# Minibinder variants against Corynebacterium acetyl-CoA acetyltransferase

Target, acetyl-CoA acetyltransferase (possibly a single domain): MFAAQTTHTTPTLTGDPFEARFGHRLPRGLRAQAFGLQWRTFMETFAPGGDLRLSNIHEEKGEGGKRRYFAQLTDTRGGRRIISGREQSAFGPARACTEMLWELGRPVEIISFHQCEIFEATVTFIYAGHLGKEVWAVGFGPDNNNSVAAALSNAAHRLHG

Starting binder, 82 residues: SKEEKQQKLHDALKEAGFPDSVKIKGGHLIVEMELDGIEYEVDFPASEVDMAIQVLIELLEEHPDAVDFDVRILKELKAMPN

Predicted starting complex, target first:
């Protein structure tokens, strides 16, 4: 499905699959784990998708410097598809998403956070942990908040799925 | 009003063959339906009726043969002022 696409970009000769595709190096720790992977394998490993996904996140002004975050949750854990709205007050989208995931039994500690802009998307890279397990995860979105939601959903799946 | 949208959503889904699919429970708007053998639940705070309607539009568009229903009815409902 996702064949290598080279429209409007010059291929970069590198073992870093993200750099090869977009010309932007992966964060050091992720680059070490991803070096030599084909794009499809990179995505399946670090952006696997899963049975709990936060998406369509938006924000409104809140109280005390906090913002109100609203997200769509898609939950397929129980053999049916539950699509629900979640609201969380927080100082930023990463905290809002981790609180939502925590309430769903998917706690995620963010160890490091990286973000870049590519032509059509924001990409978030998260090194995440829970109870001694640590993983990298990647999320693509049309903006900052949605790329964070995607990355944390993928991190939660890698830690708990 | 949001309550009017909730009632109109119920009426539209009933006419489309989903009677009693819409419930208000604990301040949440809950819509349950089966499309092409797949069970769906849409569950939003009642204050977020427009998000619930948008999800329903997307589900019906993903299952175009499941019902004889013009999703433009839901698009018009979403566009109504709250």

The site centred on the target strand R81 to G85, with R80 in the preceding loop and H58 and F70 on nearby strands. Binder strand 3 paired with this segment through backbone hydrogen bonds, while V55 and L59 of binder helix 2 rested against target I83. All structures and binding effects here were computed, and none of the binders was made or assayed.

## 1. E41->Y

Predicted affinity was higher with E41->Y than in the starting design. On strand 3, the glutamate had formed a salt bridge with target R80. Tyrosine packed against that arginine instead, keeping the contact with target I82 and the backbone bonds. A broad ring probably covered these two side chains better. The variant became the incumbent, the best design so far.

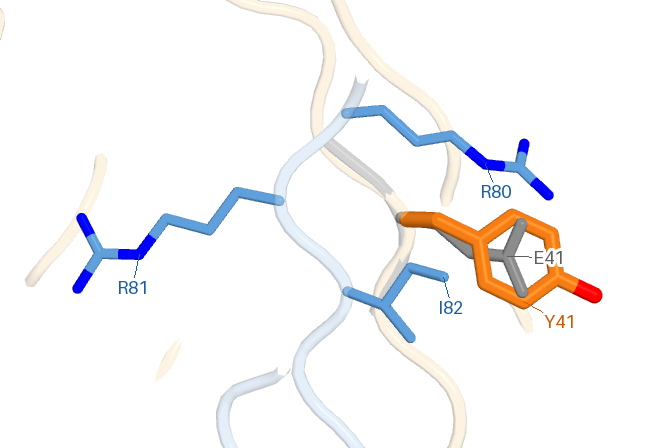
E41->Y beside target R80, R81 and I82, with the old side chain gray, the new one orange and target residues blue. Dashes in these pictures mark polar contacts in a single prediction; some don't hold up in repeat predictions, and the text doesn't count them.

## 2. D43->N

D43->N was predicted to be neutral, and the incumbent stayed. Both residues bonded to target I83 and G85 through the backbone of strand 3, which may be why removing the charge mattered little.

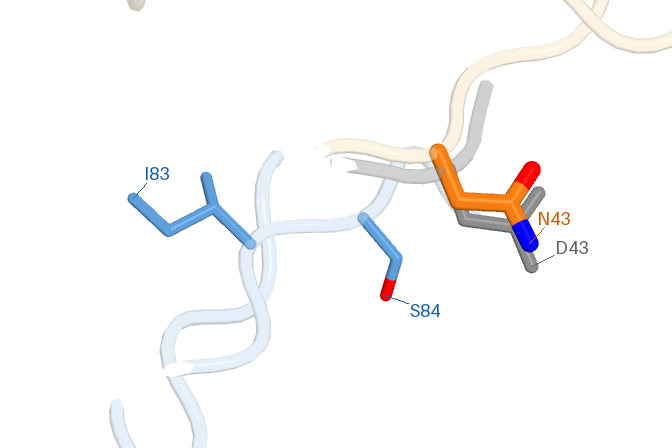
D43->N with target I83 and S84.

## 3. E39->D, D43->N and E48->D

Together, E39->D, D43->N and E48->D were predicted to be beneficial, and all three were carried forward. On strand 3, D39 gained a salt bridge to target R80, and N43 kept the backbone bonds. The shortened loop residue D48 largely withdrew from target F70. Elsewhere, binder E32 also paired with target R80 and Y40 reached target I83, while binder P45 and M51 lost contact with target G85 and H58, respectively. The new charge pairs may have helped, but no single mutation could be credited.

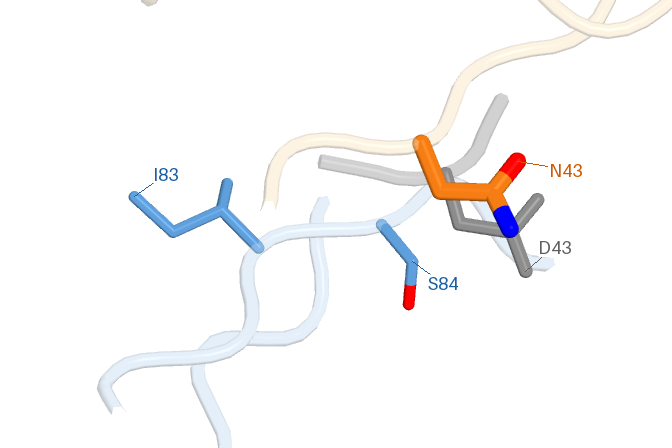
D43->N, one of the combined mutations, near target I83 and S84.

## 4. L59->W

L59->W was predicted to be strongly deleterious. The leucine on helix 2 had lain against target I83, whereas the tryptophan variant could not be placed reliably on the target. The indole was probably too large for the space between helix and strand.

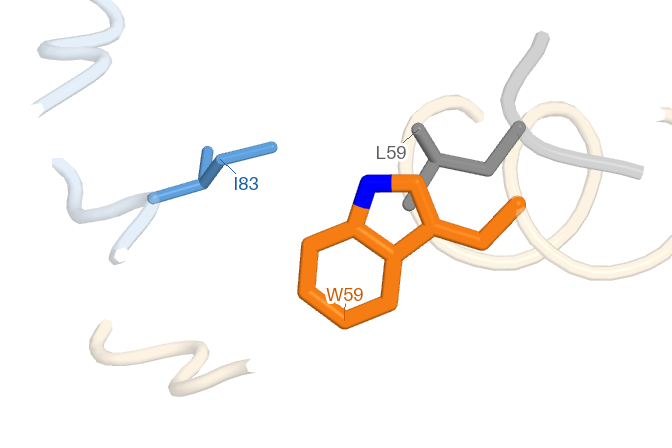
L59->W and target I83.

## 5. L59->P

With L59->P, predicted affinity was far lower than the incumbent's. Proline kept no stable contact with target I83. Binder E32 and D39 also lost their salt bridges to target R80, and binder M51 left target A71. Lacking an amide hydrogen, proline may have distorted helix 2 as well as removing leucine's packing.

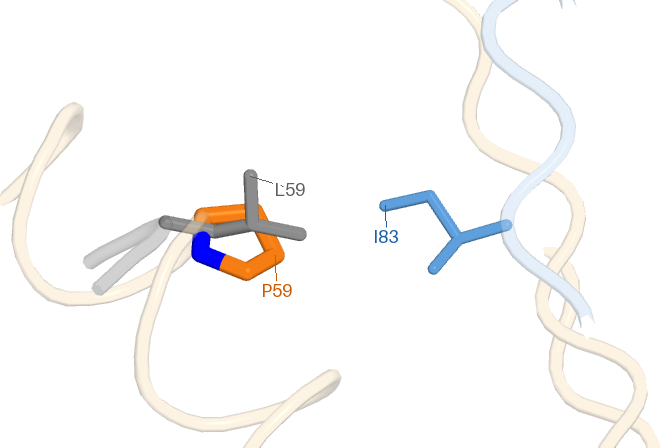
L59->P shown with target I83.

## 6. D39->W

The mutation D39->W gave much lower predicted affinity. Tryptophan still touched target R80 and bonded to the backbone of R81, but the salt bridges from binder positions 32 and 39 disappeared, and binder Y40 left target I83. New contacts from binder P45 and D48 did not compensate. The bulky ring plausibly disturbed the arrangement around the arginine.

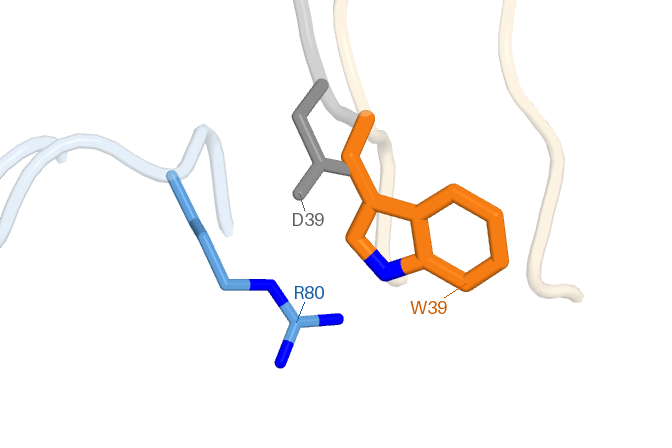
D39->W next to target R80.

## 7. Y40->W, D48->Y and M51->V

The combination of Y40->W, D48->Y and M51->V was predicted to be highly deleterious. On strand 3, W40 retained the contacts with target R81 and I83. Y48 reached target F70 and hydrogen-bonded to E87, while V51 on helix 2 met target F70 in place of N56, A71 and Q72. Both salt bridges to target R80 were lost. The added aromatic bulk may have shifted the interface, though the mutations' effects could not be separated.

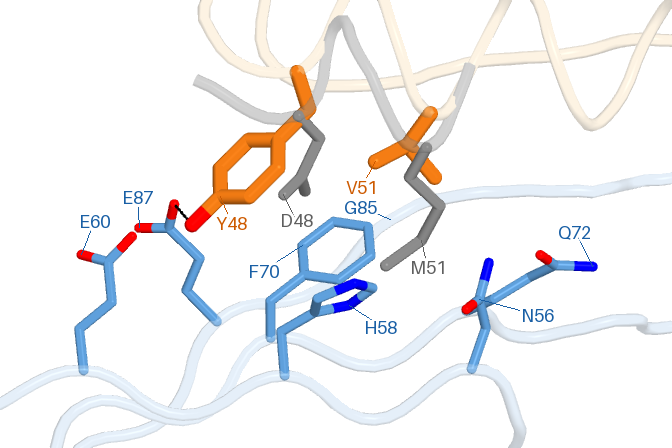
M51->V and D48->Y among target N56, H58, E60, F70, Q72, G85 and E87.

## 8. F44->Y

F44->Y was predicted to be beneficial and joined the incumbent. Either ring on strand 3 lay along target I83, S84 and G85, so the contact changes arose nearby. Binder P45 met target G85, and binder S47 and D48 gained hydrogen bonds to target E87 and H58, respectively, while binder M51 left target A71 and Q72. The added hydroxyl may have nudged the adjoining loop into a better fit.

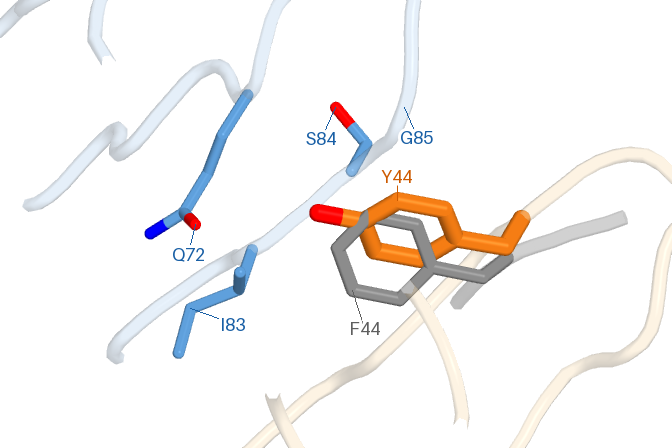
F44->Y with target Q72, I83, S84 and G85.

## 9. Y41->F, D48->S and L59->M

Predicted affinity was lower after Y41->F, D48->S and L59->M, so the incumbent stood. F41 preserved the tyrosine's contacts. S48 lost the hydrogen bond to target H58 and only grazed F70, M59 did not stay on target I83, and binder S47 lost its bond to target E87. Looser loop and helix contacts were a plausible cause, although no mutation was isolated.

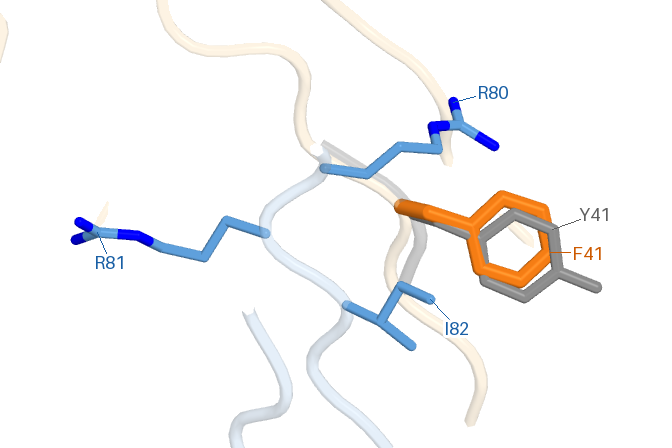
Y41->F beside target R80, R81 and I82.

## 10. D39->Q

D39->Q left predicted affinity about the same and was not kept. Glutamine gave up the salt bridge but still lay against target R80 and bonded to the backbone of R81. That charge pair therefore seemed dispensable, suggesting that tryptophan's penalty in step 6 came from its bulk or its wider effects.

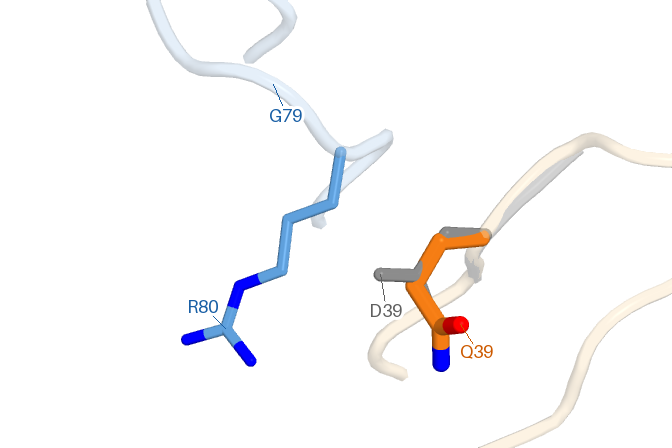
D39->Q near target G79 and R80.

## 11. Y41->F, V42->L and V55->L

Combining Y41->F, V42->L and V55->L was predicted to be strongly deleterious. Each position kept its contacts: F41 with target R80 to I83, L42 marginally with I83, and L55 against I83. However, binder L59 lost its hold on that isoleucine. Two larger side chains may have crowded the space between strand 3 and helix 2, but a cost from removing the Y41 hydroxyl could not be excluded.

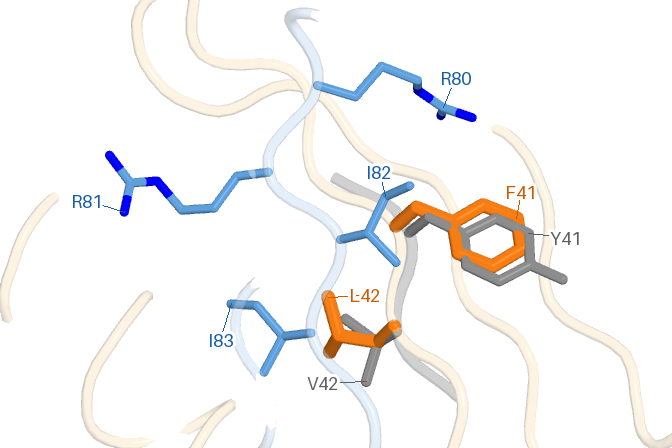
Y41->F and V42->L along target R80, R81, I82 and I83.

## 12. D39->E

Restoring glutamate with D39->E was predicted to be neutral, and the incumbent kept D39. Like glutamine, glutamate touched target R80 without a salt bridge and maintained the backbone bond to R81. The position appeared to accept several polar side chains.

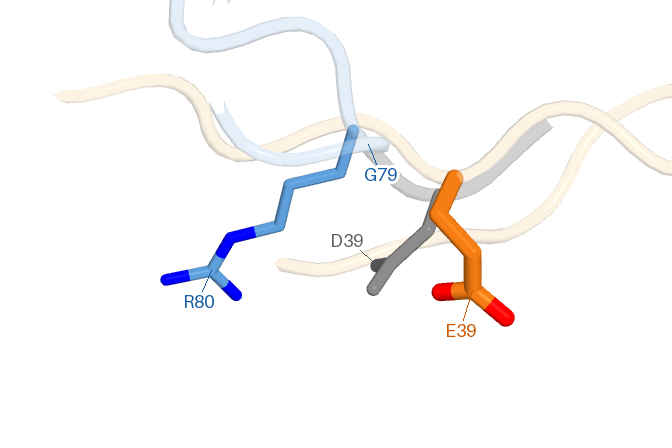
D39->E with target G79 and R80.

## 13. Y41->E

The reversion Y41->E made predicted affinity far lower. Glutamate recovered its salt bridge to target R80 at the expense of the ring's packing. Binder K2 also lost a salt bridge to target E60, and binder Y44 and P45 lost contact with target I83 and G85, respectively. As in step 1, covering the arginine seemed more valuable here than pairing with its charge.

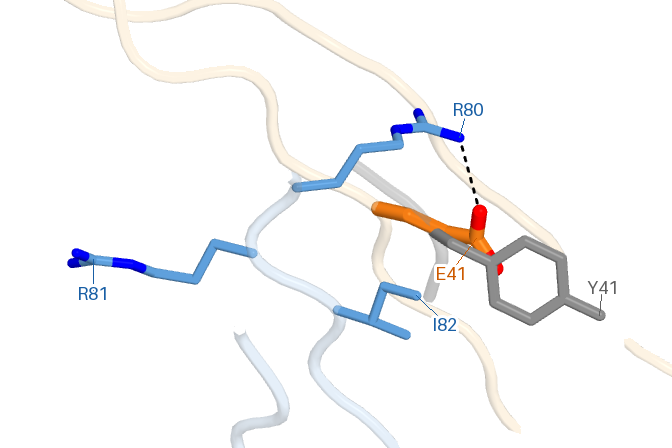
Y41->E beside target R80, R81 and I82.

## 14. D48->M

D48->M was neutral in the prediction and was not adopted. Methionine traded the hydrogen bond to target H58 for broader packing across F70, G85, R86 and E87. Binder M51 gained contacts with target F70 and A71, while binder K2, P45 and S47 lost interactions. The extra nonpolar contact may have roughly offset the polar losses.

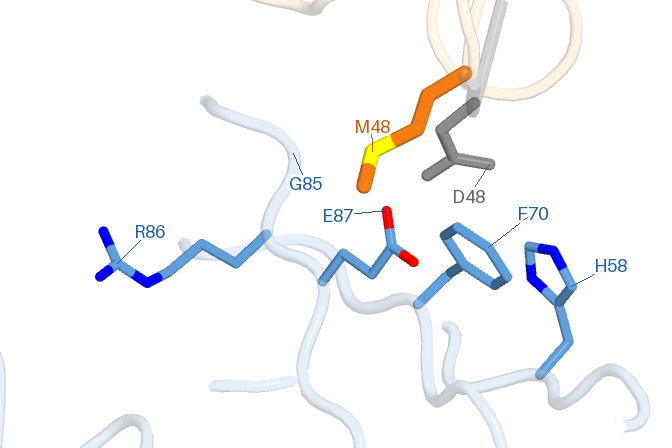
D48->M among target H58, F70, G85, R86 and E87.

## 15. Y40->R

Predicted affinity was much lower with Y40->R. Tyrosine had rested on target R81 and I83, and the arginine variant yielded no dependable binding mode. Losing the ring and placing a positive charge beside target R81 could both have contributed.

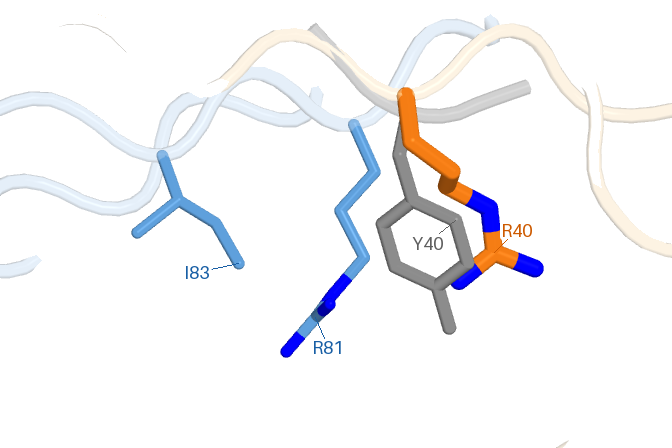
Y40->R with target R81 and I83.

## 16. Y44->D

Y44->D was predicted to be severely deleterious. The ring had covered target I83 to G85, and with aspartate the binder's placement became uncertain. Glycine leaves an open patch on a strand that aromatic rings often fill, and a short, charged side chain probably could not do so.

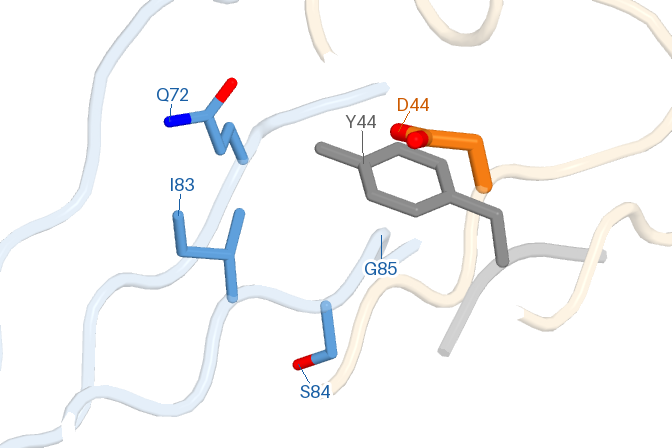
Y44->D near target Q72, I83, S84 and G85.

## 17. I38->V

With I38->V, predicted affinity was essentially unchanged, and the incumbent remained. Both side chains on strand 3 only brushed target R81, so trimming one carbon presumably removed little from the interface.

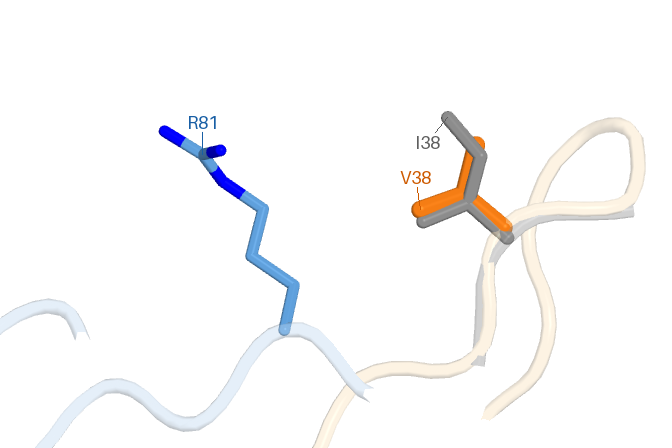
I38->V next to target R81.

## The resulting design and the target's preferences

The best design overall came from step 8. It carried E39->D, E41->Y, D43->N, F44->Y and E48->D, with a confidently modelled interface and far higher predicted affinity than the start.

Final binder: SKEEKQQKLHDALKEAGFPDSVKIKGGHLIVEMELDGIDYYVNYPASDVDMAIQVLIELLEEHPDAVDFDVRILKELKAMPN

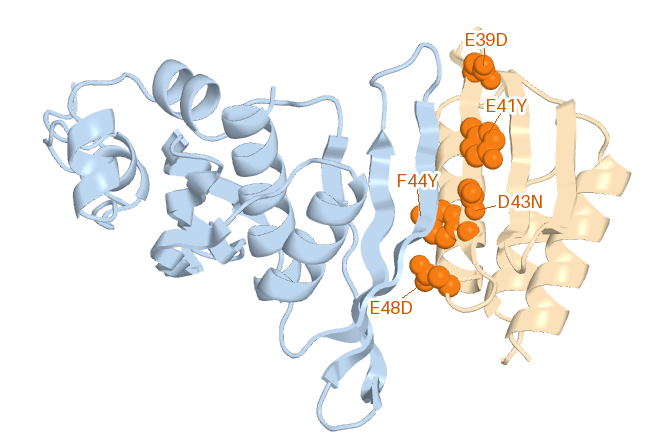
The final complex, with the target pale blue, the binder pale orange and side chains that differ from the start as orange spheres.

The predictions favored a binder strand paired with target R81, I83 and G85 through the backbone of positions 39, 41 and 43, with tyrosines supplying much of the packing. Binder Y40 lay on target R81 and I83, Y41 on R80 and I82, and Y44 along I83 to G85. From helix 2, the medium-sized aliphatic residues V55 and L59 completed the cover over target I83.

Other binder positions were more permissive: 38 accepted I or V, 39 took D, E or Q, 43 took D or N, and 48 took either a hydrogen-bonding D or a packing M. Binder K2, E32 and S47 added polar contacts with target E60, R80 and E87, respectively, but were never varied.

The predictions argued against replacing the binder's rings with the charged residues tried (R40, E41, D44), against tryptophan at 39 or 59, and against proline at 59. Enlarging binder positions 42 and 55 also looked unfavorable, as did W40 with Y48 and V51, though that evidence came only from combined mutations.